Biochemist: The target is a galectin, and the binder is a 73-residue minibinder.

Target sequence: MAGSSVVLHKSPLPEGVRVGNVMRIRGVVPDNAGRFFVNLLCSEGPEAEYALHFNPRLDRSEVVFNTMEQGRWGREERGQGIPFQRGQPFDVLIITTEDGFKAVVGDSEYYHFRHRIPPANVRLLEVGGDLQLDSVKVF

Starting design: EVISDGTLDIRSYRVLWYNERSGELILRATDVEDERYFIRLTRRGDTLLVEAYKEAPNRDLPLVLRATYRRAQ

This is the structural model for those sequences.
């Protein structure tokens, strides 16, 4: 399912995320995957701000991190390389630290995205796009 | 390194995150029977709260241990 922006999973986070919370996303990247995403949203609806847009792009071999504020994307940040491969399973942790969201792929730290929006403002976790989603857990 | 607490007999672990300000620690661990866990250690004064979440085959992550330990001399 290439190029899909379909939301596959939503988890309400009514108390936001706190320092020490871990969001674990497991799945498989399809053989024909373009992109998938993990979003931390401050509300539902078309005007929602994103505290995190985590966007692996198999079609460009990059992983983009960003925010959305007042309907506008912020400055894109990119990790080094892409720790995802078409046809392969993945296991991602997004750990909330005082300074940012730490993305761990497998057992290795991939990128630390500094907070632009307070994590306490997050109300929704979304996962979607071109992936076969196995589980989403917050702990 | 093997870490044992009477409930979990840990063979190896990797630190995922350490909060230098609070001392909170998050580990990914493997016990002597090759079971995998996420372990959170939280210091509260002279006590240590240990929470272990088992990586289960059914894709759940159940909390299988919640224990509080007091610092001893």
């Amino acid at each position: 399912m290439a190029g899909s922006s379909v939301v596959l999973h939503k988890s309400p986070l009514p108390e936001g995320v706190r320092v020490g919370n871990v969001m674990r996303i497991r799945g498989v990247v399809p053989d024909n995957a373009g992109r998938f995403f993990v979003n931390l949203l401050c509300s539902e609806g078309p005007e929602a701000e994103y505290a995190l847009h985590f966007n692996p792009r198999l079609d460009r071999s990059e992983v983009v991190f960003n925010t959305m504020e007042q309907g506008r994307w912020g400055r894109e940040e990119r990790g080094q390389g892409i720790p995802f491969q078409r046809g392969q399973p993945f296991d991602v942790l997004i750990i909330t630290t005082e300074d940012g969201f730490k993305a761990v792929v497998g057992d290795s730290e991939y990128y630390h995205f500094r907070h632009r929006i307070p994590p306490a403002n997050v109300r929704l976790l979304e996962v979607g796009g071109d992936l076969q989603l196995d589980s989403v857990k917050v702990f | 390194e093997v870490i044992s607490d009477g409930t979990l007999d840990i063979r190896s672990y990797r630190v995922l995150w350490y909060n230098e300000r609070s001392g909170e620690l998050i580990l990914r661990a493997t016990d002597v029977e090759d079971e995998r866990y996420f372990i959170r250690l939280t210091r509260r004064g002279d006590t240590l709260l240990v929470e272990a979440y088992k990586e289960a085959p059914n894709r759940d992550l159940p909390l299988v241990l919640r224990a509080t330990y007091r610092r001893a001399q």

How does this design sit on the target?

Structural biologist: Every structure and binding effect here is computed, not measured. The binder lays its strands against the target's, with binder Phe38, Tyr53 and Leu61 gathered around target Phe139. Its first strand runs past target Ile95 and Lys102, while its loops reach target Glu98 and Asp134. This design is our initial baseline.

Biochemist: The first trial puts glycine in place of binder Phe38, which touches target Arg24, Leu93 and Phe139, and valine in place of Leu61, which touches target Lys137 and Phe139. Judge this variant: does binding drop?

Structural biologist: Yes, predicted binding drops steeply, and no reliable pose emerges. Both changes remove hydrophobic bulk around target Phe139, but their effects can't be separated.

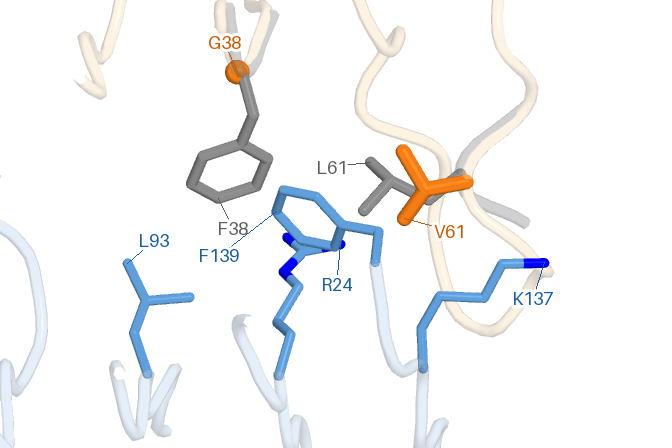
Glycine in place of Phe38 and valine in place of Leu61, overlaid on the earlier pose, with old side chains gray, new ones orange, and target Arg24, Leu93, Lys137 and Phe139 blue. Here and below, any dashes link polar atoms that lie close in one sampled model; the discussion ignores those that don't recur across predictions.

Biochemist: Now take glycine alone in place of Leu61, the loop residue against target Lys137 and Phe139. Would that bind less well than the baseline?

Structural biologist: Yes, far less well in the prediction, with no convincing placement. Glycine removes the side chain and loosens the backbone, so the loop probably loses its anchor.

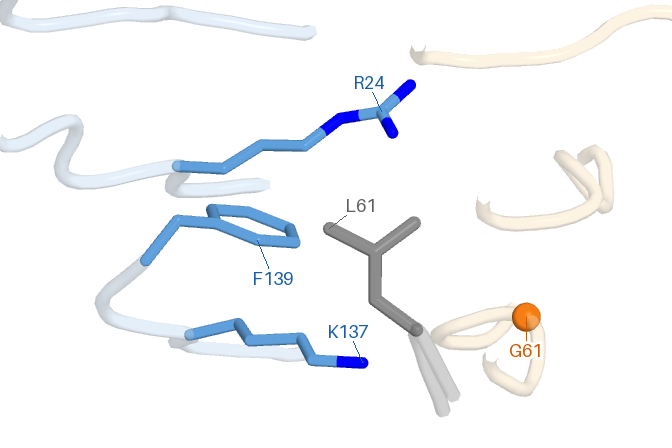
Glycine in place of Leu61, with target Arg24, Lys137 and Phe139.

Biochemist: Binder Leu16 touches target Leu93 and makes a backbone hydrogen bond to target Lys102, while binder Tyr53 rests on target Phe139. Do aspartate in place of Leu16 and leucine in place of Tyr53 render the binder less effective?

Structural biologist: Yes, much less effective as modelled, and its position becomes uncertain. Burying a charge or losing an aromatic contact could each be responsible.

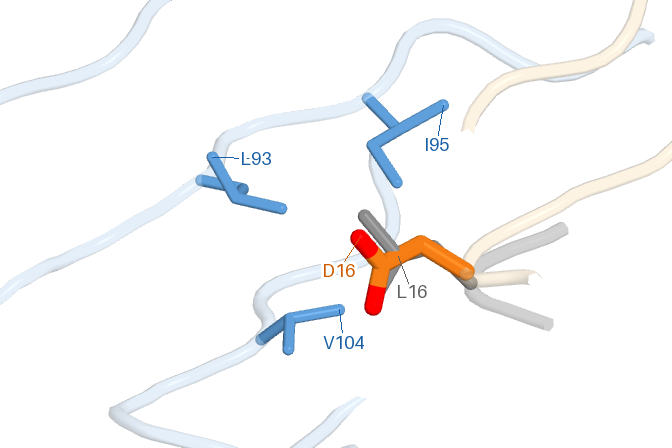
Aspartate in place of Leu16, with target Leu93, Ile95 and Val104.

Biochemist: Arg36, on the binder's third strand, has no consistent target contact. Any binding benefit from phenylalanine in its place?

Structural biologist: None; it's a predicted liability. The ring finds no steady partner either, and binder Arg28 loses its salt bridges to target Asp91 and Asp107, so the harm may be indirect.

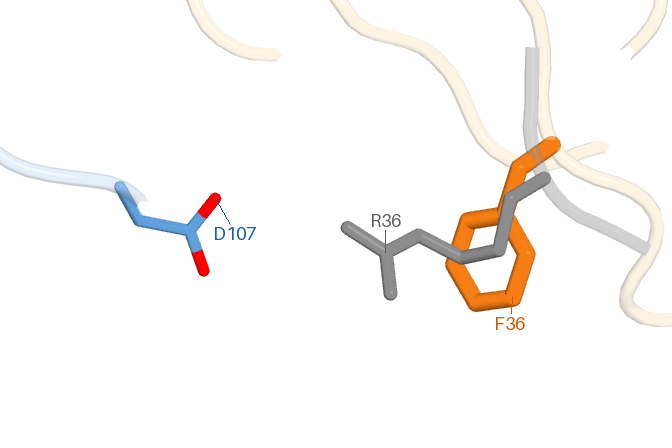
Phenylalanine in place of Arg36, with target Asp107.

Biochemist: Judge glutamate in place of Leu61, whose side chain lies against target Lys137 and Phe139: does binding drop?

Structural biologist: Yes, computed binding falls sharply, leaving no trustworthy pose. Although glutamate could pair with lysine, this spot seems to need a nonpolar group against the ring and the lysine's carbon chain.

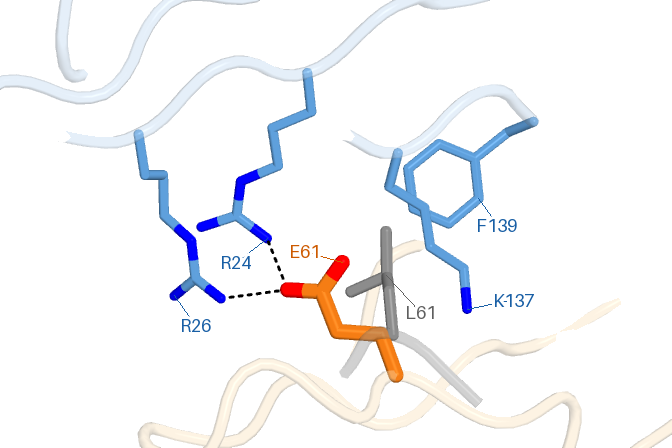
Glutamate in place of Leu61, with target Arg24, Arg26, Lys137 and Phe139.

Biochemist: The next trial has serine in place of Asn19, which grazes target Val19 and Glu98, and asparagine in place of Arg59, which forms a salt bridge with target Asp134. Would it bind less well than the baseline?

Structural biologist: No, it's predicted to bind better, and both changes enter the baseline. Binder Ser19 hydrogen-bonds to target Glu98. Binder Asn59 hydrogen-bonds to target Arg26 and lies against target Ser135, making a backbone hydrogen bond there. Binder Ile26 also settles on target Gly20. Shorter polar residues may fit more closely, though neither earns the credit alone.

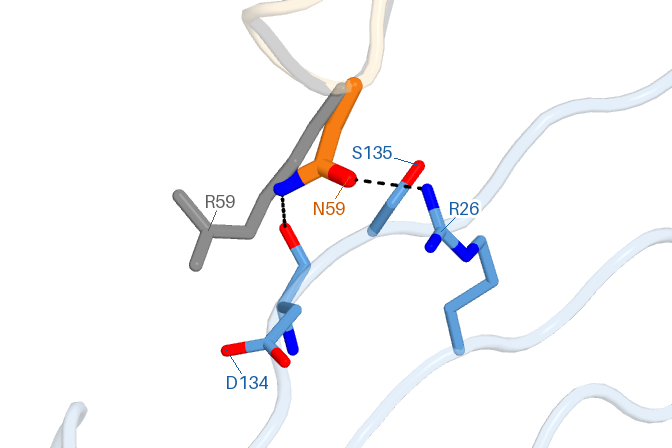
Asparagine in place of Arg59, with target Arg26, Asp134 and Ser135.

Biochemist: In a binder loop, Arg21 touches target Glu98 and pairs with Asp99, while binder Phe38 covers target Arg24, Leu93 and Phe139. Do lysine in place of Arg21 and arginine in place of Phe38 make the binder less effective?

Structural biologist: Yes, far less effective by prediction, with no dependable pose. I suspect the positive charge placed on a hydrophobic patch beside target Arg24, but the lysine may contribute.

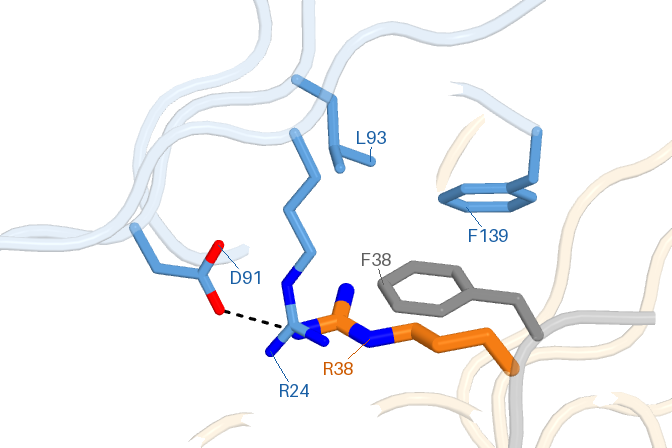
Arginine in place of Phe38, with target Arg24, Asp91, Leu93 and Phe139.

Biochemist: Any benefit from tryptophan in place of Asn59, which hydrogen-bonds to target Arg26 and Ser135?

Structural biologist: No predicted benefit, no harm, so asparagine stays. Tryptophan lies against target Arg26 and Asp134 and keeps the backbone bond to Ser135, while binder Phe38 loses touch with target Arg24. That backbone bond may matter more than side-chain size.

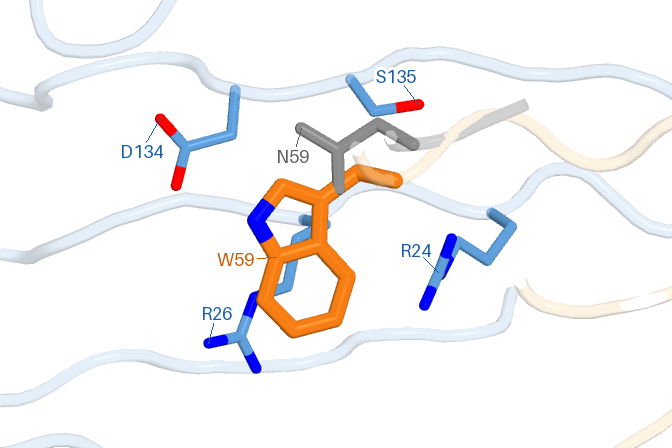
Tryptophan in place of Asn59, with target Arg24, Arg26, Asp134 and Ser135.

Biochemist: Trp17, on the binder's first strand, spreads over target Val19, Gly20, Ile95 and Thr97. Judge aspartate in its place: does binding drop?

Structural biologist: No, predicted binding climbs, and this becomes the baseline. Asp17 touches target Ile95 and forms a salt bridge with target Lys102. Binder Glu24 now meets target Val19 and Gly20, and binder Arg40 leans on that glycine, though binder Leu16, Ser19 and Asp60 each lose a contact. The charge pair and closer approach probably outweigh those losses.

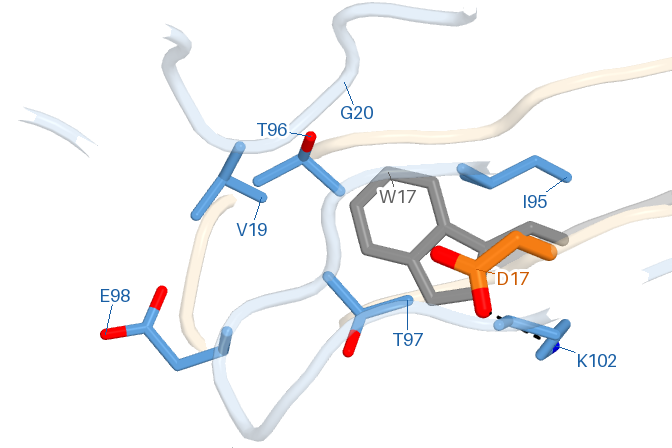
Aspartate in place of Trp17, with target Val19, Gly20, Ile95, Thr97 and Lys102.

Biochemist: Binder Tyr53 and Leu61 both touch target Phe139, and the leucine also reaches target Lys137. With glutamate in place of Tyr53 and phenylalanine in place of Leu61, would the variant bind less well than the baseline?

Structural biologist: Yes, the expected loss is large, and no clear binding mode remains. A charge beside target Phe139, crowding by the new ring, or both might explain it.

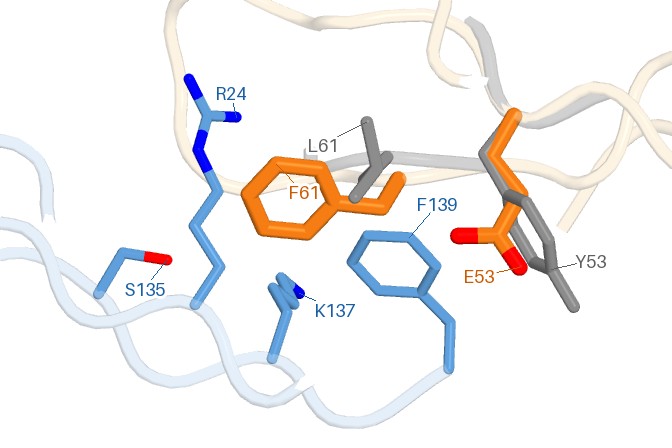
Glutamate in place of Tyr53 and phenylalanine in place of Leu61, overlaid on the earlier pose, with target Arg24, Ser135, Lys137 and Phe139.

Biochemist: Glu24, on the binder's second strand, sits against target Val19 and Gly20. Does valine in its place render the binder less effective?

Structural biologist: No, more effective in the prediction, so valine is carried forward. It touches target Val19, a nonpolar neighbour that plausibly suits it better than glutamate. Binder Arg14 gains a hydrogen bond to the backbone of target Asp107, binder Ser19 meets target Glu98, and binder Asp17 shifts from target Ile95 to Thr97.

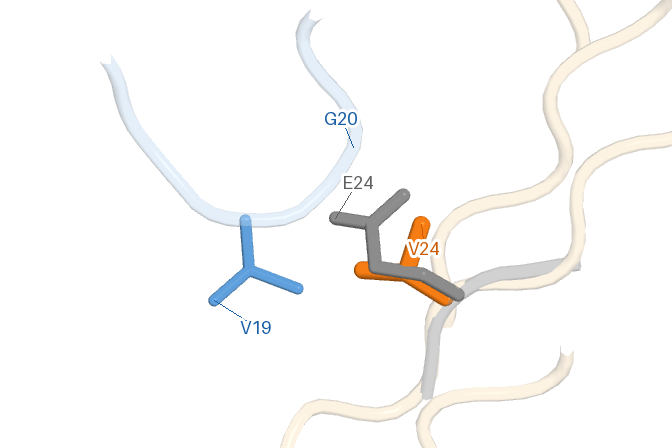
Valine in place of Glu24, with target Val19 and Gly20.

Biochemist: Neither Asp5, in a binder loop, nor Thr47, on its fourth strand, steadily touches the target. Any benefit from asparagine in place of Asp5 and arginine in place of Thr47?

Structural biologist: Neither benefit nor harm is predicted, and the baseline stands. The new residues also lack lasting contacts, which is probably why.

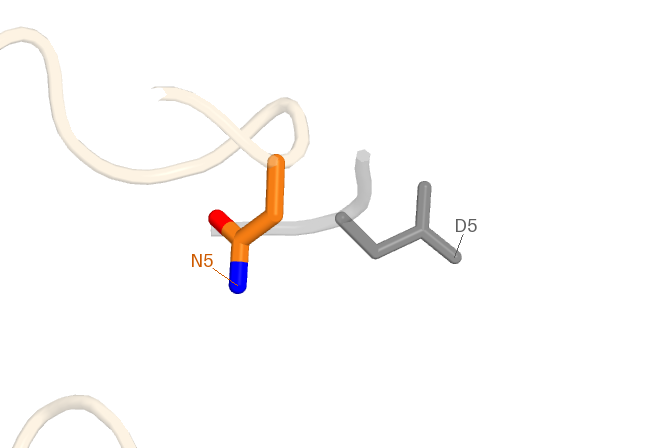
Asparagine in place of Asp5, with the old binder overlaid on the new pose and no target residue near enough to draw.

Biochemist: Judge tyrosine in place of binder Val24, which touches target Val19: does binding drop?

Structural biologist: Yes, modelled binding drops, so valine stays. Tyrosine reaches target Val19 and Gly20, but nearby contacts rearrange, and binder Arg21 loses its backbone hydrogen bond to target Glu98. Like glutamate, tyrosine may be too long or too polar here.

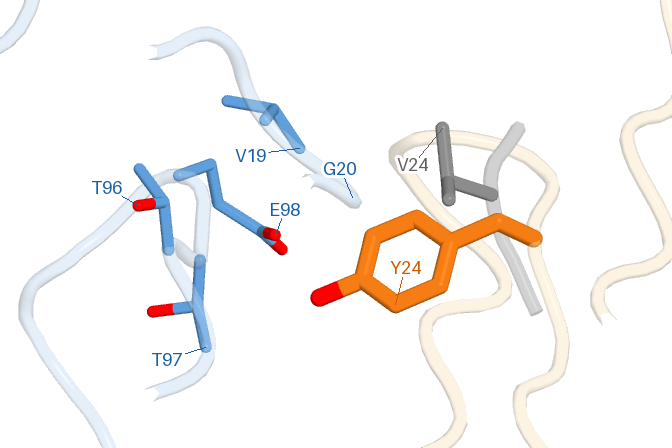
Tyrosine in place of Val24, with target Val19, Gly20, Thr97 and Glu98.

Biochemist: Would tryptophan in place of Tyr53, the fourth-strand residue against target Phe139, bind less well than the baseline?

Structural biologist: No, about as well by prediction, and tyrosine is kept. Tryptophan still rests on target Phe139, with a few contacts shifting elsewhere, suggesting that either aromatic side chain serves.

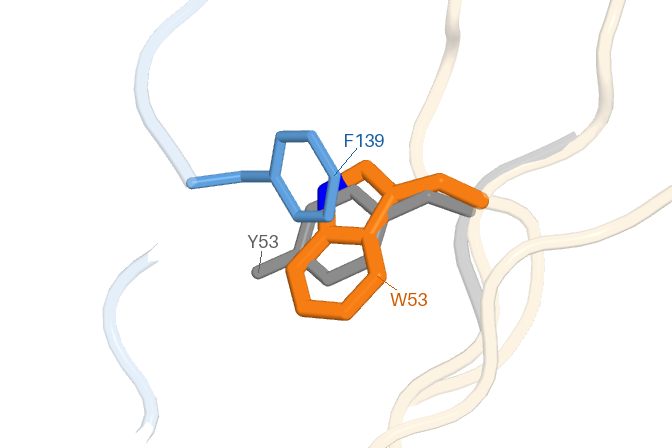
Tryptophan in place of Tyr53, with target Phe139.

Biochemist: Arg14, on the binder's first strand, hydrogen-bonds to the backbone of target Asp107. Does tyrosine in its place make the binder less effective?

Structural biologist: No, about equally effective as computed, so arginine remains. Tyrosine only brushes target Asp107, but binder Leu16 regains contact with target Leu93, perhaps compensating.

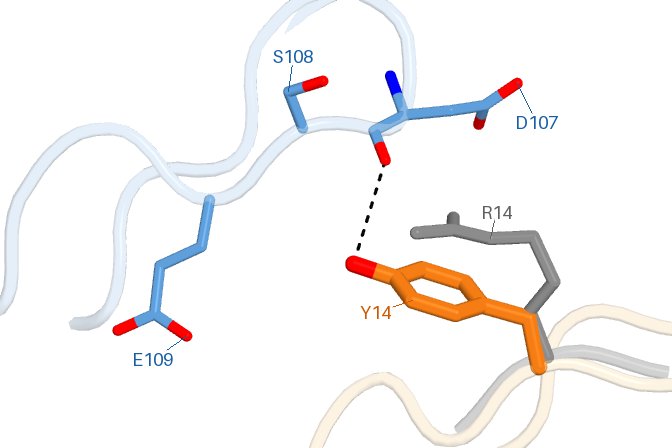
Tyrosine in place of Arg14, with target Asp107, Ser108 and Glu109.

Biochemist: In this baseline, binder Arg36 forms a salt bridge with target Asp107. Any benefit from asparagine in its place?

Structural biologist: No benefit and no harm are expected, so the baseline holds. Asparagine has no stable target contact, making the bridge look dispensable. Phenylalanine's earlier cost may therefore reflect its bulky ring more than the missing charge.

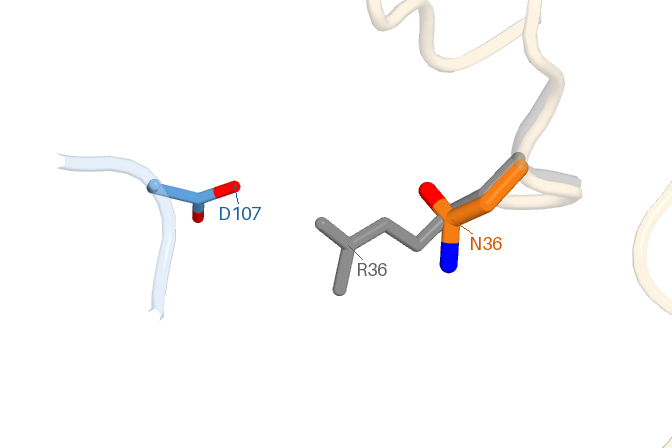
Asparagine in place of Arg36, with target Asp107.

Biochemist: Which design is best overall?

Structural biologist: The one carrying Asp17, Ser19, Val24 and Asn59. It's predicted to bind far better than the start, with a confidently modelled interface.

Its sequence: EVISDGTLDIRSYRVLDYSERSGVLILRATDVEDERYFIRLTRRGDTLLVEAYKEAPNNDLPLVLRATYRRAQ

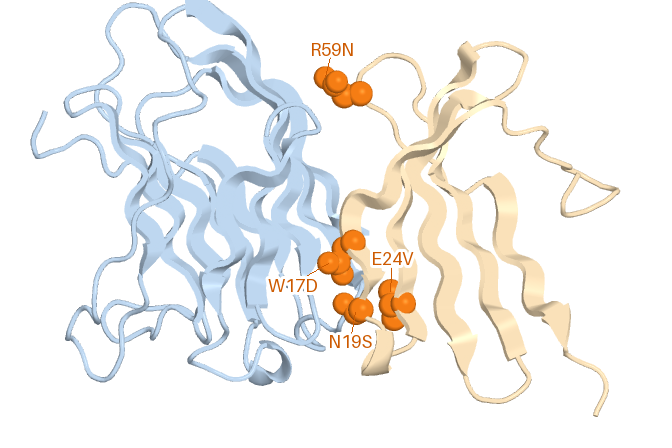
The whole final complex, with the target pale blue, the binder pale orange, and side chains that differ from the start as orange spheres.

Biochemist: So what does this target want from a binder?

Structural biologist: The predictions favor a hydrophobic cluster around target Phe139: leucine at binder position 61, phenylalanine at 38, and tyrosine or tryptophan at 53. The evidence is cleanest for Leu61, since Phe38 changes only alongside another residue.

Around that cluster, they favor aspartate at 17 facing target Lys102, compact valine at 24 against target Val19, and serine at 19 together with asparagine at 59, where tryptophan also serves and keeps the backbone bond to target Ser135.

They disfavor glycine or glutamate at binder position 61, bulky rings at 24 and 36, and probably any charge introduced into the hydrophobic cluster.